# Reshaping a nanobody against a nucleotidyltransferase domain

Our starting design was a nanobody that lay across the helices, strands and loops of a nucleotidyltransferase domain-containing protein from Bacteroidota.

The target sequence: MTMQIPDKVKKQIKIHDPEAQVILFGSRARGDYHTDSDWDFLILVSDHLFSKAFKYQLWDELYQLELQYDVVITGLIHAKGEWAKRKITPLYESIAKDGIEA

The starting nanobody, numbered sequentially rather than by an antibody scheme: QVQLQESGGGLVQTGGSLRLSCKASGRTFSILAMAWSRQAPGKQREFVASISWKGGRPYYSGSVKGRFTVSRDNAKETVYLQMNDLKPEDSAVYYCAAEVIDPVYRVSVDDVYWGRGTQVTVSS

Predicted starting complex, target first:
Amino acid sequence: MTMQIPDKVKKQIKIHDPEAQVILFGSRARGDYHTDSDWDFLILVSDHLFSKAFKYQLWDELYQLELQYDVVITGLIHAKGEWAKRKITPLYESIAKDGIEA
Amino acid sequence: QVQLQESGGGLVQTGGSLRLSCKASGRTFSILAMAWSRQAPGKQREFVASISWKGGRPYYSGSVKGRFTVSRDNAKETVYLQMNDLKPEDSAVYYCAAEVIDPVYRVSVDDVYWGRGTQVTVSS
Repeated sequence: MTMQIPDKVKKQIKIHDPEAQVILFGSRARGDYHTDSDWDFLILVSDHLFSKAFKYQLWDELYQLELQYDVVITGLIHAKGEWAKRKITPLYESIAKDGIEA
Repeated sequence: QVQLQESGGGLVQTGGSLRLSCKASGRTFSILAMAWSRQAPGKQREFVASISWKGGRPYYSGSVKGRFTVSRDNAKETVYLQMNDLKPEDSAVYYCAAEVIDPVYRVSVDDVYWGRGTQVTVSS
């Protein structure tokens, strides 16, 4: 009956970039969450669409979902090509190990 | 702007232990995801361990898992790397890295900040 938060996020993001990849990570992906836990997403967008303005446009979509469903959403928004180069950065390994494609 | 300063490196015998520290400043520490990497002479910099900005969840490379422990102390604005059962192949310059999550928009900032490094040398 009711779409889950990851499905809602994927739907809204793909309106702007149909080729975007939406990956849930953190406690919600691992299954060790509490009712009040954040929803953490890695959002990988097409390189040709990526800009600072586009990133904040996608955040506005996430913010509207936060208001509508009374949840907290964190969005890590990167271009696909740039993300591939971040293997030694703080967040990469955590998401590689824990992430679930929505 | 985030400034990172590593300390605690040195010379240690095989099987020994060292604890590295990385003091962070310039931004609220609780919004920093932190990592340790290392670079041996003639090799590319490689991931060692990371710790998330929330919950303090650690992640490790396969080569150090079970021997190294990463932790953070938010009151001291410091991340630590406890290195036990050290081996000659652990010899490297160890670097601290930080990645900021925008506290208003909760999106990643594109920049990664690096410290200057601290030398660890494990003798046979």

Every structure and binding outcome here was computed, not measured, and may be mistaken.

The binder's CDR3 followed a target strand around Gly75 and reached the neighbouring helix at Tyr56 and Trp59. Its framework and CDRs cupped the target's Ile88, Pro90 and Leu91, while CDR2 met several aspartates. We will compare each variant with the reference, the best design up to that point.

## V107A

For this binder, V107A was predicted to be binding-neutral. In CDR3, Val107 had rested on the target's Tyr56, Trp59 and Gly75, whereas alanine only grazed Trp59. Some contacts of the binder's Arg57 and Ser108 also disappeared. Valine's extra bulk seemed dispensable, but the starting design remained the reference.

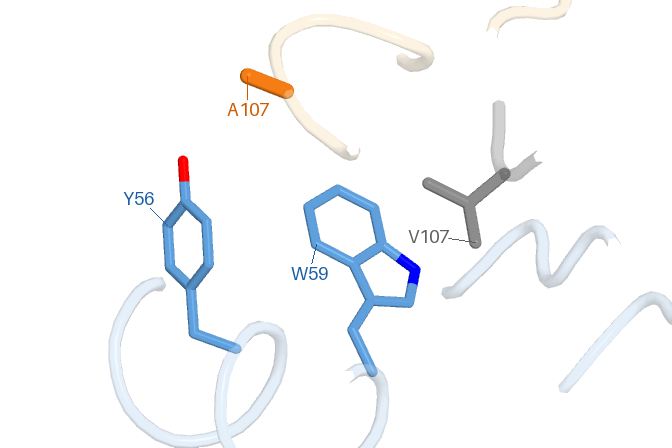
V107A beside the target's Tyr56 and Trp59, with the old binder laid onto the new pose, the old side chain gray, the new one orange and target residues blue. These views use one predicted model apiece and draw its polar contacts as dashes; the text goes by what most predictions agree on, which may be fewer bonds.

## R57Y/R106T/S108D

R57Y/R106T/S108D was expected to lower affinity sharply. The binder's Arg57 had formed salt bridges with the target's Asp32 and Asp98, Arg106 had paired with its Glu66, and Ser108 had hydrogen-bonded to its His78. Tyrosine and threonine cannot form salt bridges, a plausible cost, though no reliable pose emerged to confirm it.

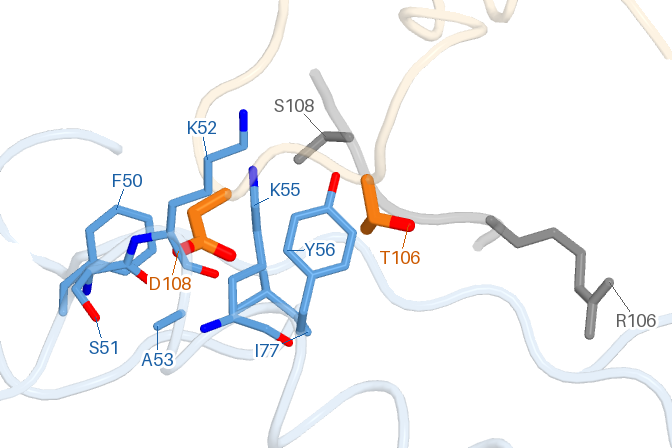
R106T and S108D laid onto the earlier design's pose, near the target's Lys55, Tyr56 and Ile77.

## Y105V/R106K

As a result of Y105V/R106K, much predicted affinity was lost. In CDR3, Tyr105 had lain against the target's Tyr56 and Trp59. Valine offers less surface, and lysine keeps the charge of Arg106 without its flat, hydrogen-bonding tip. Either might have mattered, and the variant's placement was uncertain.

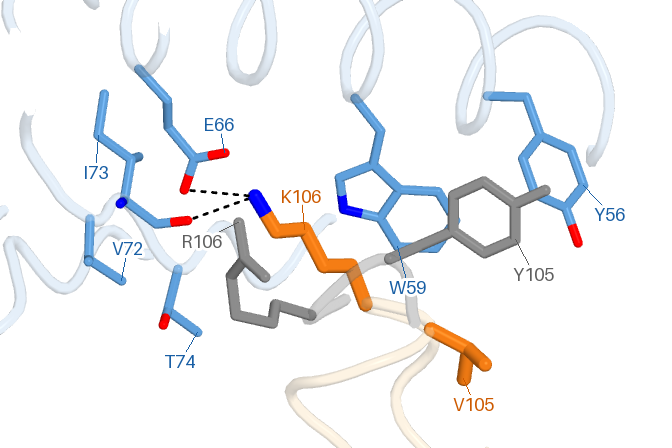
Y105V and R106K near the target's Tyr56, Trp59 and Glu66.

## W53Y/D110G

Next came W53Y/D110G, which greatly diminished modelled binding. Trp53 in CDR2 had touched the target's Leu91, and Asp110 in CDR3 had paired with its Lys55. Glycine removes that charge and may loosen the loop, but without a trustworthy pose this remained conjecture.

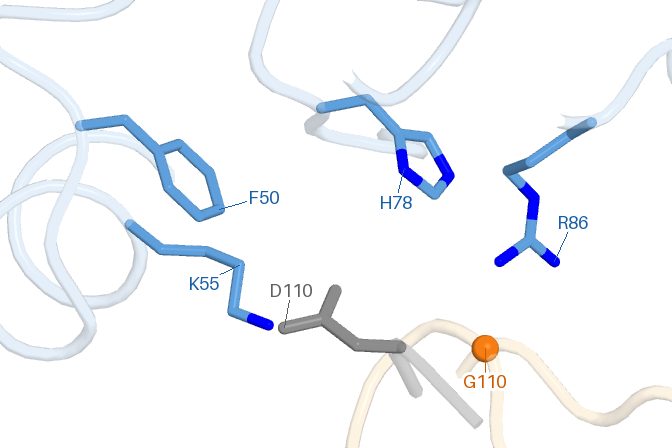
D110G near the target's Lys55, His78 and Arg86.

## A35D/R106K/S108R

Under A35D/R106K/S108R, interaction was predicted to be strongly disfavoured. Ala35 in CDR1 had sat against the target's Pro90, a nonpolar spot that probably suits aspartate poorly. CDR3 also changed at residues that had held the target's Glu66 and His78. No clear pose separated these effects.

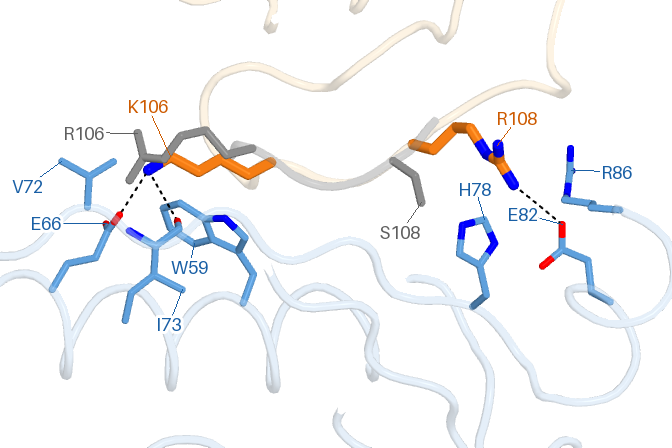
R106K and S108R near the target's Trp59, Glu66 and His78.

## Y105E/S108K/D110E

Y105E/S108K/D110E left the nanobody a far weaker binder in prediction. These CDR3 mutations put a charge where a ring had met the target's Tyr56 and Trp59, a long cation where serine had met its His78, and a longer acid in place of the partner of its Lys55. The complex could not be modelled with confidence, leaving the cause open.

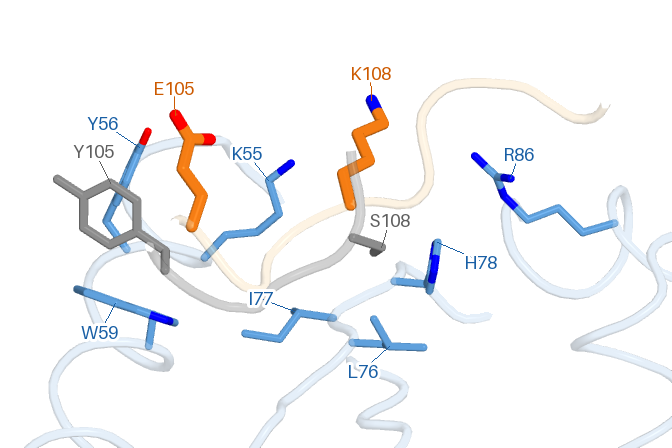
Y105E and S108K near the target's Tyr56, Trp59 and His78.

## Y105W/S108M

For this binder, Y105W/S108M was predicted to hinder binding. Tryptophan enlarged the ring that had faced the target's Tyr56 and Trp59, and methionine removed the hydroxyl beside its His78. Crowding or a lost hydrogen bond could have been responsible, but the pose was too doubtful to tell.

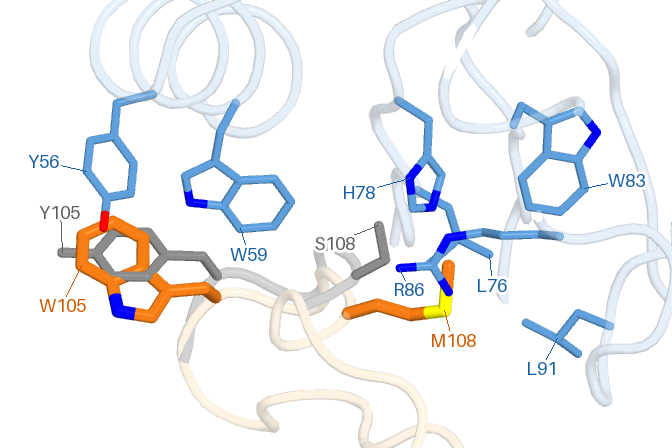
Y105W and S108M near the target's Tyr56, Trp59, Leu76 and His78.

## K54S/I101L

K54S/I101L was expected to raise affinity. In CDR2, serine gave up the salt bridges from Lys54 to the target's Asp38 and Asp40. In CDR3, Leu101 settled against the target's Thr74, which isoleucine had only brushed. The binder's Leu32 gained the target's Leu91 as Trp53 lost it, and Ala33 and Val112 reached the target's Pro90. Better packing may have outweighed the lost charge pairs, and this variant became the reference.

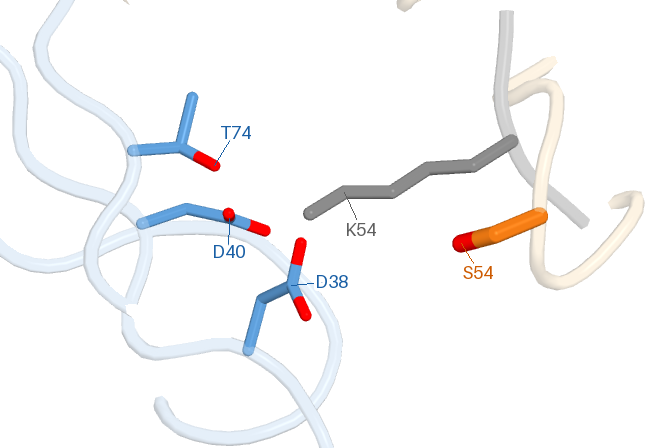
K54S with the target's Asp38, Asp40 and Thr74.

## M34F/V107F

With M34F/V107F, predicted affinity fell steeply. Met34 in CDR1 had scarcely reached the target's Pro90, while Val107 had lain on its Trp59 and Gly75. The rigid rings might have crowded the interface or the nanobody's own core, though no dependable pose showed which.

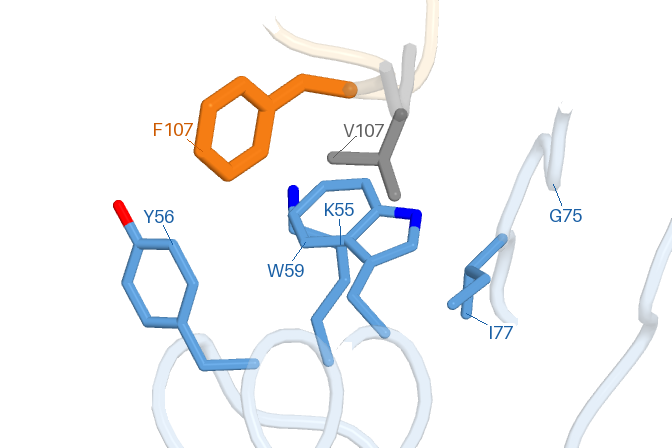
V107F near the target's Tyr56, Trp59 and Gly75.

## M34V/S50V/E99Y

We turn to M34V/S50V/E99Y, which greatly reduced computed binding. All these binder positions had bordered the target's Pro90, and Glu99 in CDR3 had also formed a salt bridge with its Arg86. Tyrosine would forfeit that pairing and add bulk, but the variant found no convincing pose, so no single mutation could be blamed.

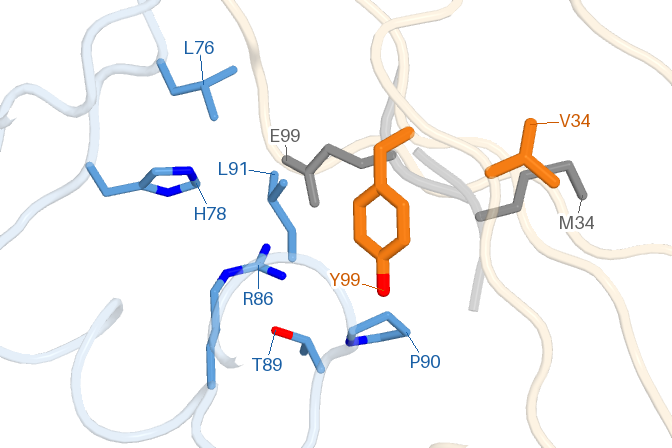
M34V and E99Y near the target's Arg86, Pro90 and Leu91.

## S52R

Under S52R, the modelled interaction was disfavoured. Ser52 in CDR2 had only skimmed the target's Arg30. Arginine reached the target's Asp40 and Leu91, but the binder's Arg57 lost its salt bridge to the target's Asp32. Perhaps this corner held too much positive charge. Notice that a new salt bridge did not ensure a better design.

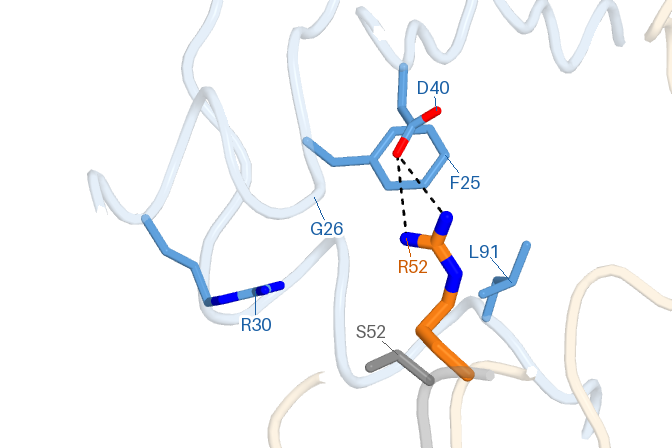
S52R near the target's Arg30, Asp40 and Leu91.

## V107A/V109D

V107A/V109D made the nanobody a stronger predicted binder. Ala107 lay against the target's Tyr56 and Trp59. Asp109 formed a salt bridge with the target's Lys55, which valine had hardly touched, taking over from the binder's Asp110. The binder's Arg57 also switched from the target's Asp32 to Asp98. Since V107A alone had been neutral, aspartate was the likelier contributor, although the background had changed. Both mutations entered the reference.

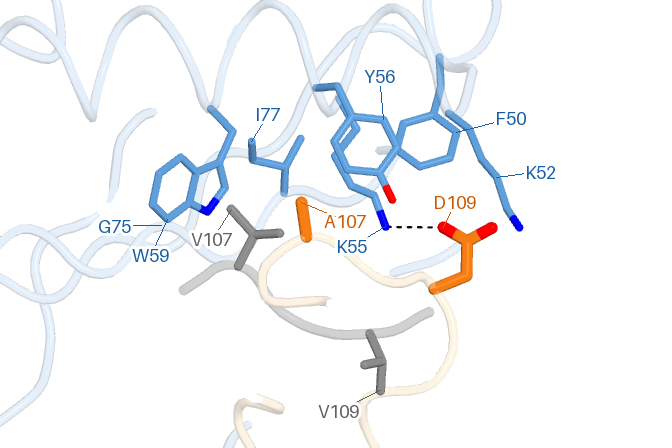
V107A and V109D near the target's Lys55, Tyr56 and Trp59.

## L101I

For this binder, L101I was predicted to hinder binding severely. Leu101 had packed against the target's Thr74 and Leu76, whereas isoleucine met its Leu91 instead. The binder's Leu32 and Ala33 lost contacts too, although Trp53 regained one. The residues are isomers, so shape probably mattered, and this reversal suggested that leucine had contributed to the earlier gain.

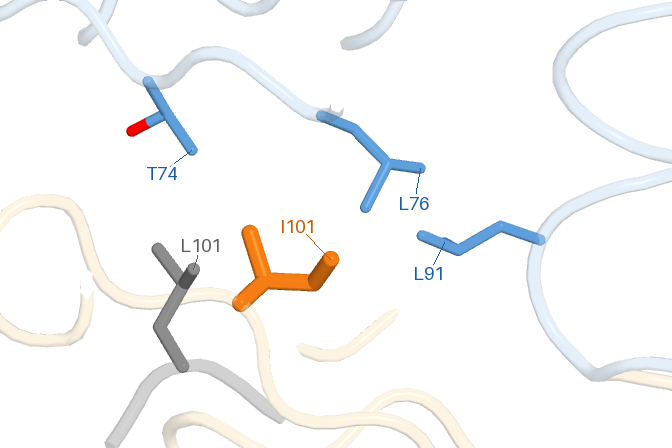
L101I among the target's Thr74, Leu76 and Leu91.

## Y59H

Y59H was expected to lower affinity. The binder's Tyr59, in CDR2, had lain along the target helix at Glu93, Ser94 and Lys97 and hydrogen-bonded to Asp98. Histidine kept the other contacts but lost Asp98, presumably for lack of reach. CDR2 also lost contacts with the target's Arg30.

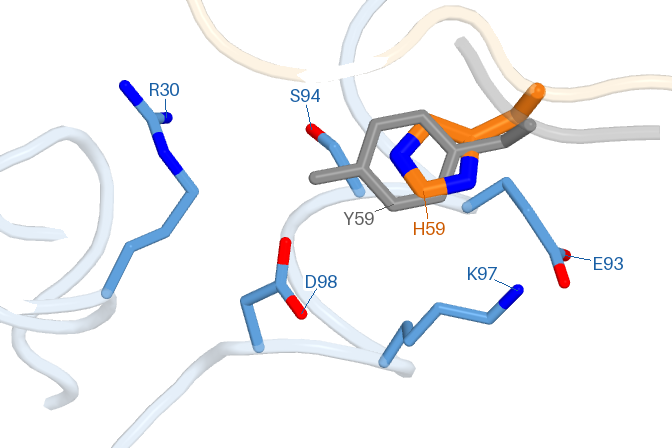
Y59H beside the target's Glu93, Ser94, Lys97 and Asp98.

## L101T

As a result of L101T, predicted affinity was lost. Like isoleucine, threonine left the target's Thr74 and Leu76 for Leu91, and the binder's Asp109 parted from the target's Lys55. Both replacements branch close to the backbone, which may suit this CDR3 position poorly. The contacts did not explain why threonine cost less.

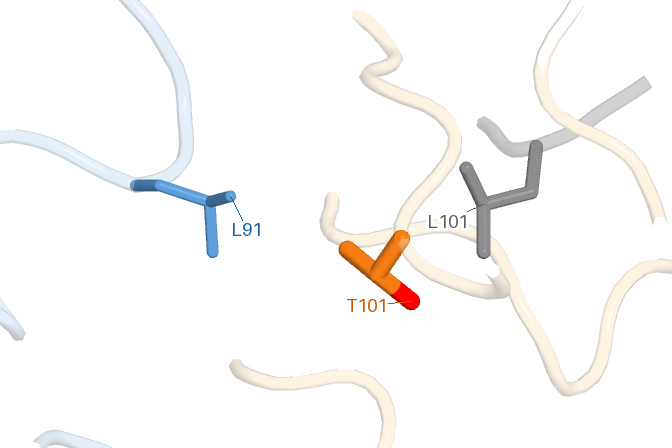
L101T near the target's Leu91, with the old binder laid onto the new pose.

## S30G

Now consider S30G, which enhanced modelled binding. Neither serine nor glycine at this CDR1 position made steady contact with the target. Yet the binder's Val104 and Asp109 reached the target's Trp59, and Arg106 gained the target's Tyr63 while losing a hydrogen bond to its Ile73. Glycine's backbone freedom may have let the loops resettle, though the contacts showed no direct link. This became the reference.

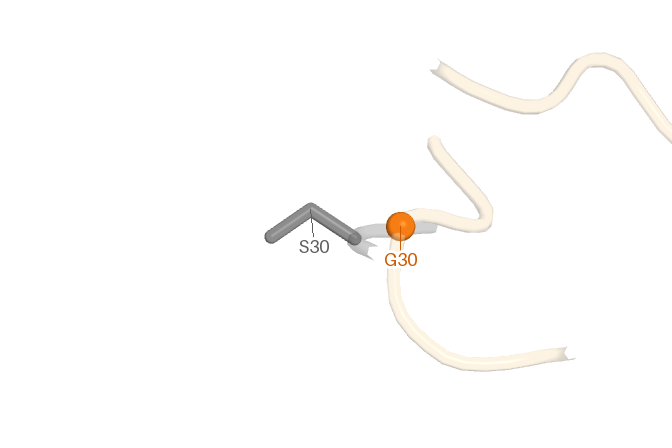
S30G, with no target residue close enough to be drawn.

## A33I/A35L/S50M

Under A33I/A35L/S50M, interaction was predicted to be heavily disfavoured. These small CDR1 and CDR2 residues had lined the hollow receiving the target's Pro90, with Ala33 also touching its Leu91. Larger side chains probably filled space the target needed, though there was no credible pose to check.

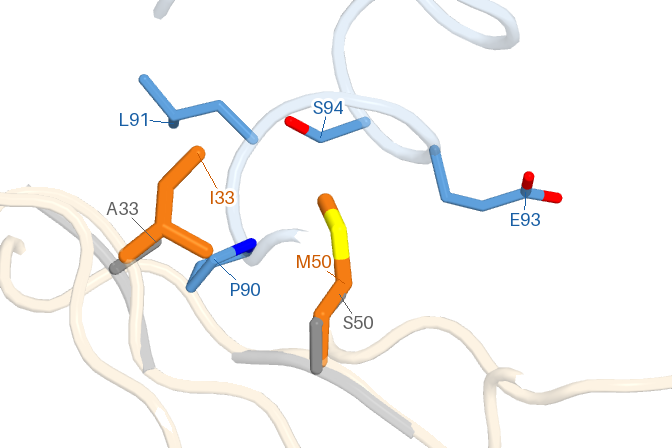
A33I and S50M laid onto the earlier design's pose, near the target's Pro90 and Leu91.

## S54K/P103R/S108Q

S54K/P103R/S108Q left the nanobody a stronger binder in prediction. The restored Lys54 paired with the target's Asp38. In CDR3, Arg103 hydrogen-bonded to the target's Thr74 and Ile73 backbone, where proline had made no lasting contact. Gln108 went beyond serine's glancing touch, packing on the target's Trp59 and Thr74 and bonding to the backbone of its Ile73 and Gly75.

Long polar side chains seemed suited to this strand's available backbone groups, even as the binder's Leu101 lost the target's Thr74. No mutation could be credited alone, and all passed into the reference.

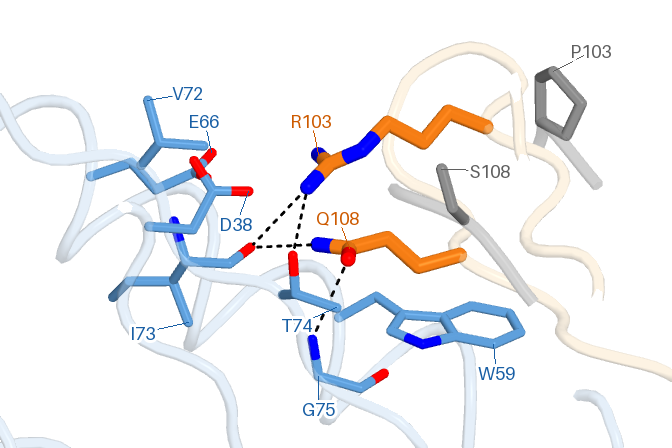
P103R and S108Q near the target's Trp59, Ile73, Thr74 and Gly75.

## A97G/A107K

For this binder, A97G/A107K was predicted to be binding-neutral. Glycine retained little of the contact between the binder's Ala97 and the target's Pro90. Lys107 lay on the target's Tyr56 and Trp59 as alanine had, presumably through its hydrocarbon stem, while the binder's Arg103 lost its bond to the target's Thr74. The reference stayed unchanged.

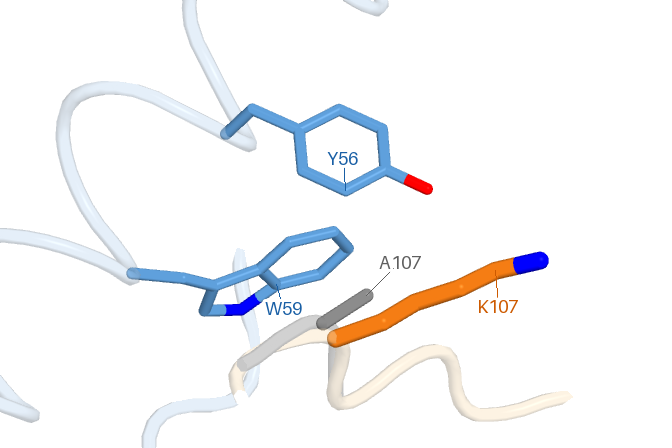
A107K beside the target's Tyr56 and Trp59.

## S30G/I101L/P103R/V107A/S108Q/V109D

The best design overall carried these mutations, with Lys54 back in place. Its interface was modelled confidently, and its predicted binding was far better than the starting design's.

Its sequence: QVQLQESGGGLVQTGGSLRLSCKASGRTFGILAMAWSRQAPGKQREFVASISWKGGRPYYSGSVKGRFTVSRDNAKETVYLQMNDLKPEDSAVYYCAAEVLDRVYRAQDDDVYWGRGTQVTVSS

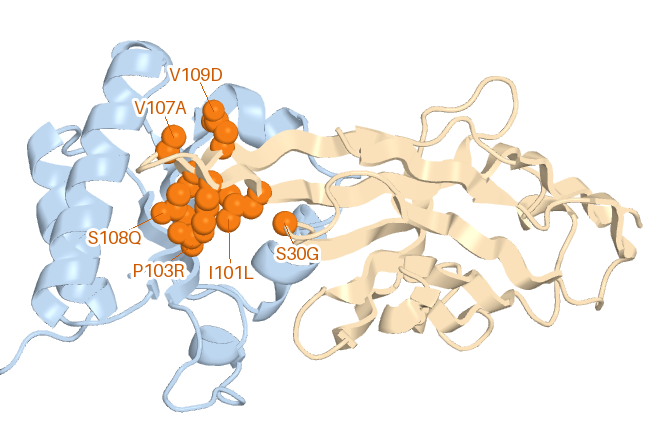
The whole final complex, with the target pale blue, the binder pale orange and side chains that differ from the start as orange spheres.

So what did this target want? The predictions favoured a snug cradle for its Ile88, Pro90 and Leu91. The binder's Arg45, Phe47 and Trp114 covered Ile88, while Leu32, Val112 and small residues at 33, 35 and 97 received the rest.

In CDR3, they favoured long hydrogen-bonding side chains, Arg103 and Gln108, along the target's strand. Leucine was preferred at binder position 101, although it was no longer a main contact by the end. Position 107, against the target's aromatic helix, accepted valine, alanine or, alongside A97G, lysine.

Around these, the favoured design matched charges: the binder's Lys54, Arg57 and Arg106 met the target's Asp38, Asp32 and Asp60, and its Glu99 and Asp109 met the target's Arg86 and Lys55. Binder position 59 preferred tyrosine's reach to the target's Asp98, and position 30 preferred glycine.

The predictions argued against isoleucine or threonine at binder position 101, histidine at 59 and arginine at 52. Less certainly, since these changes came in combinations, they discouraged replacing the binder's Tyr105 or Arg106, or adding bulk or charge to the hollow around the target's Pro90.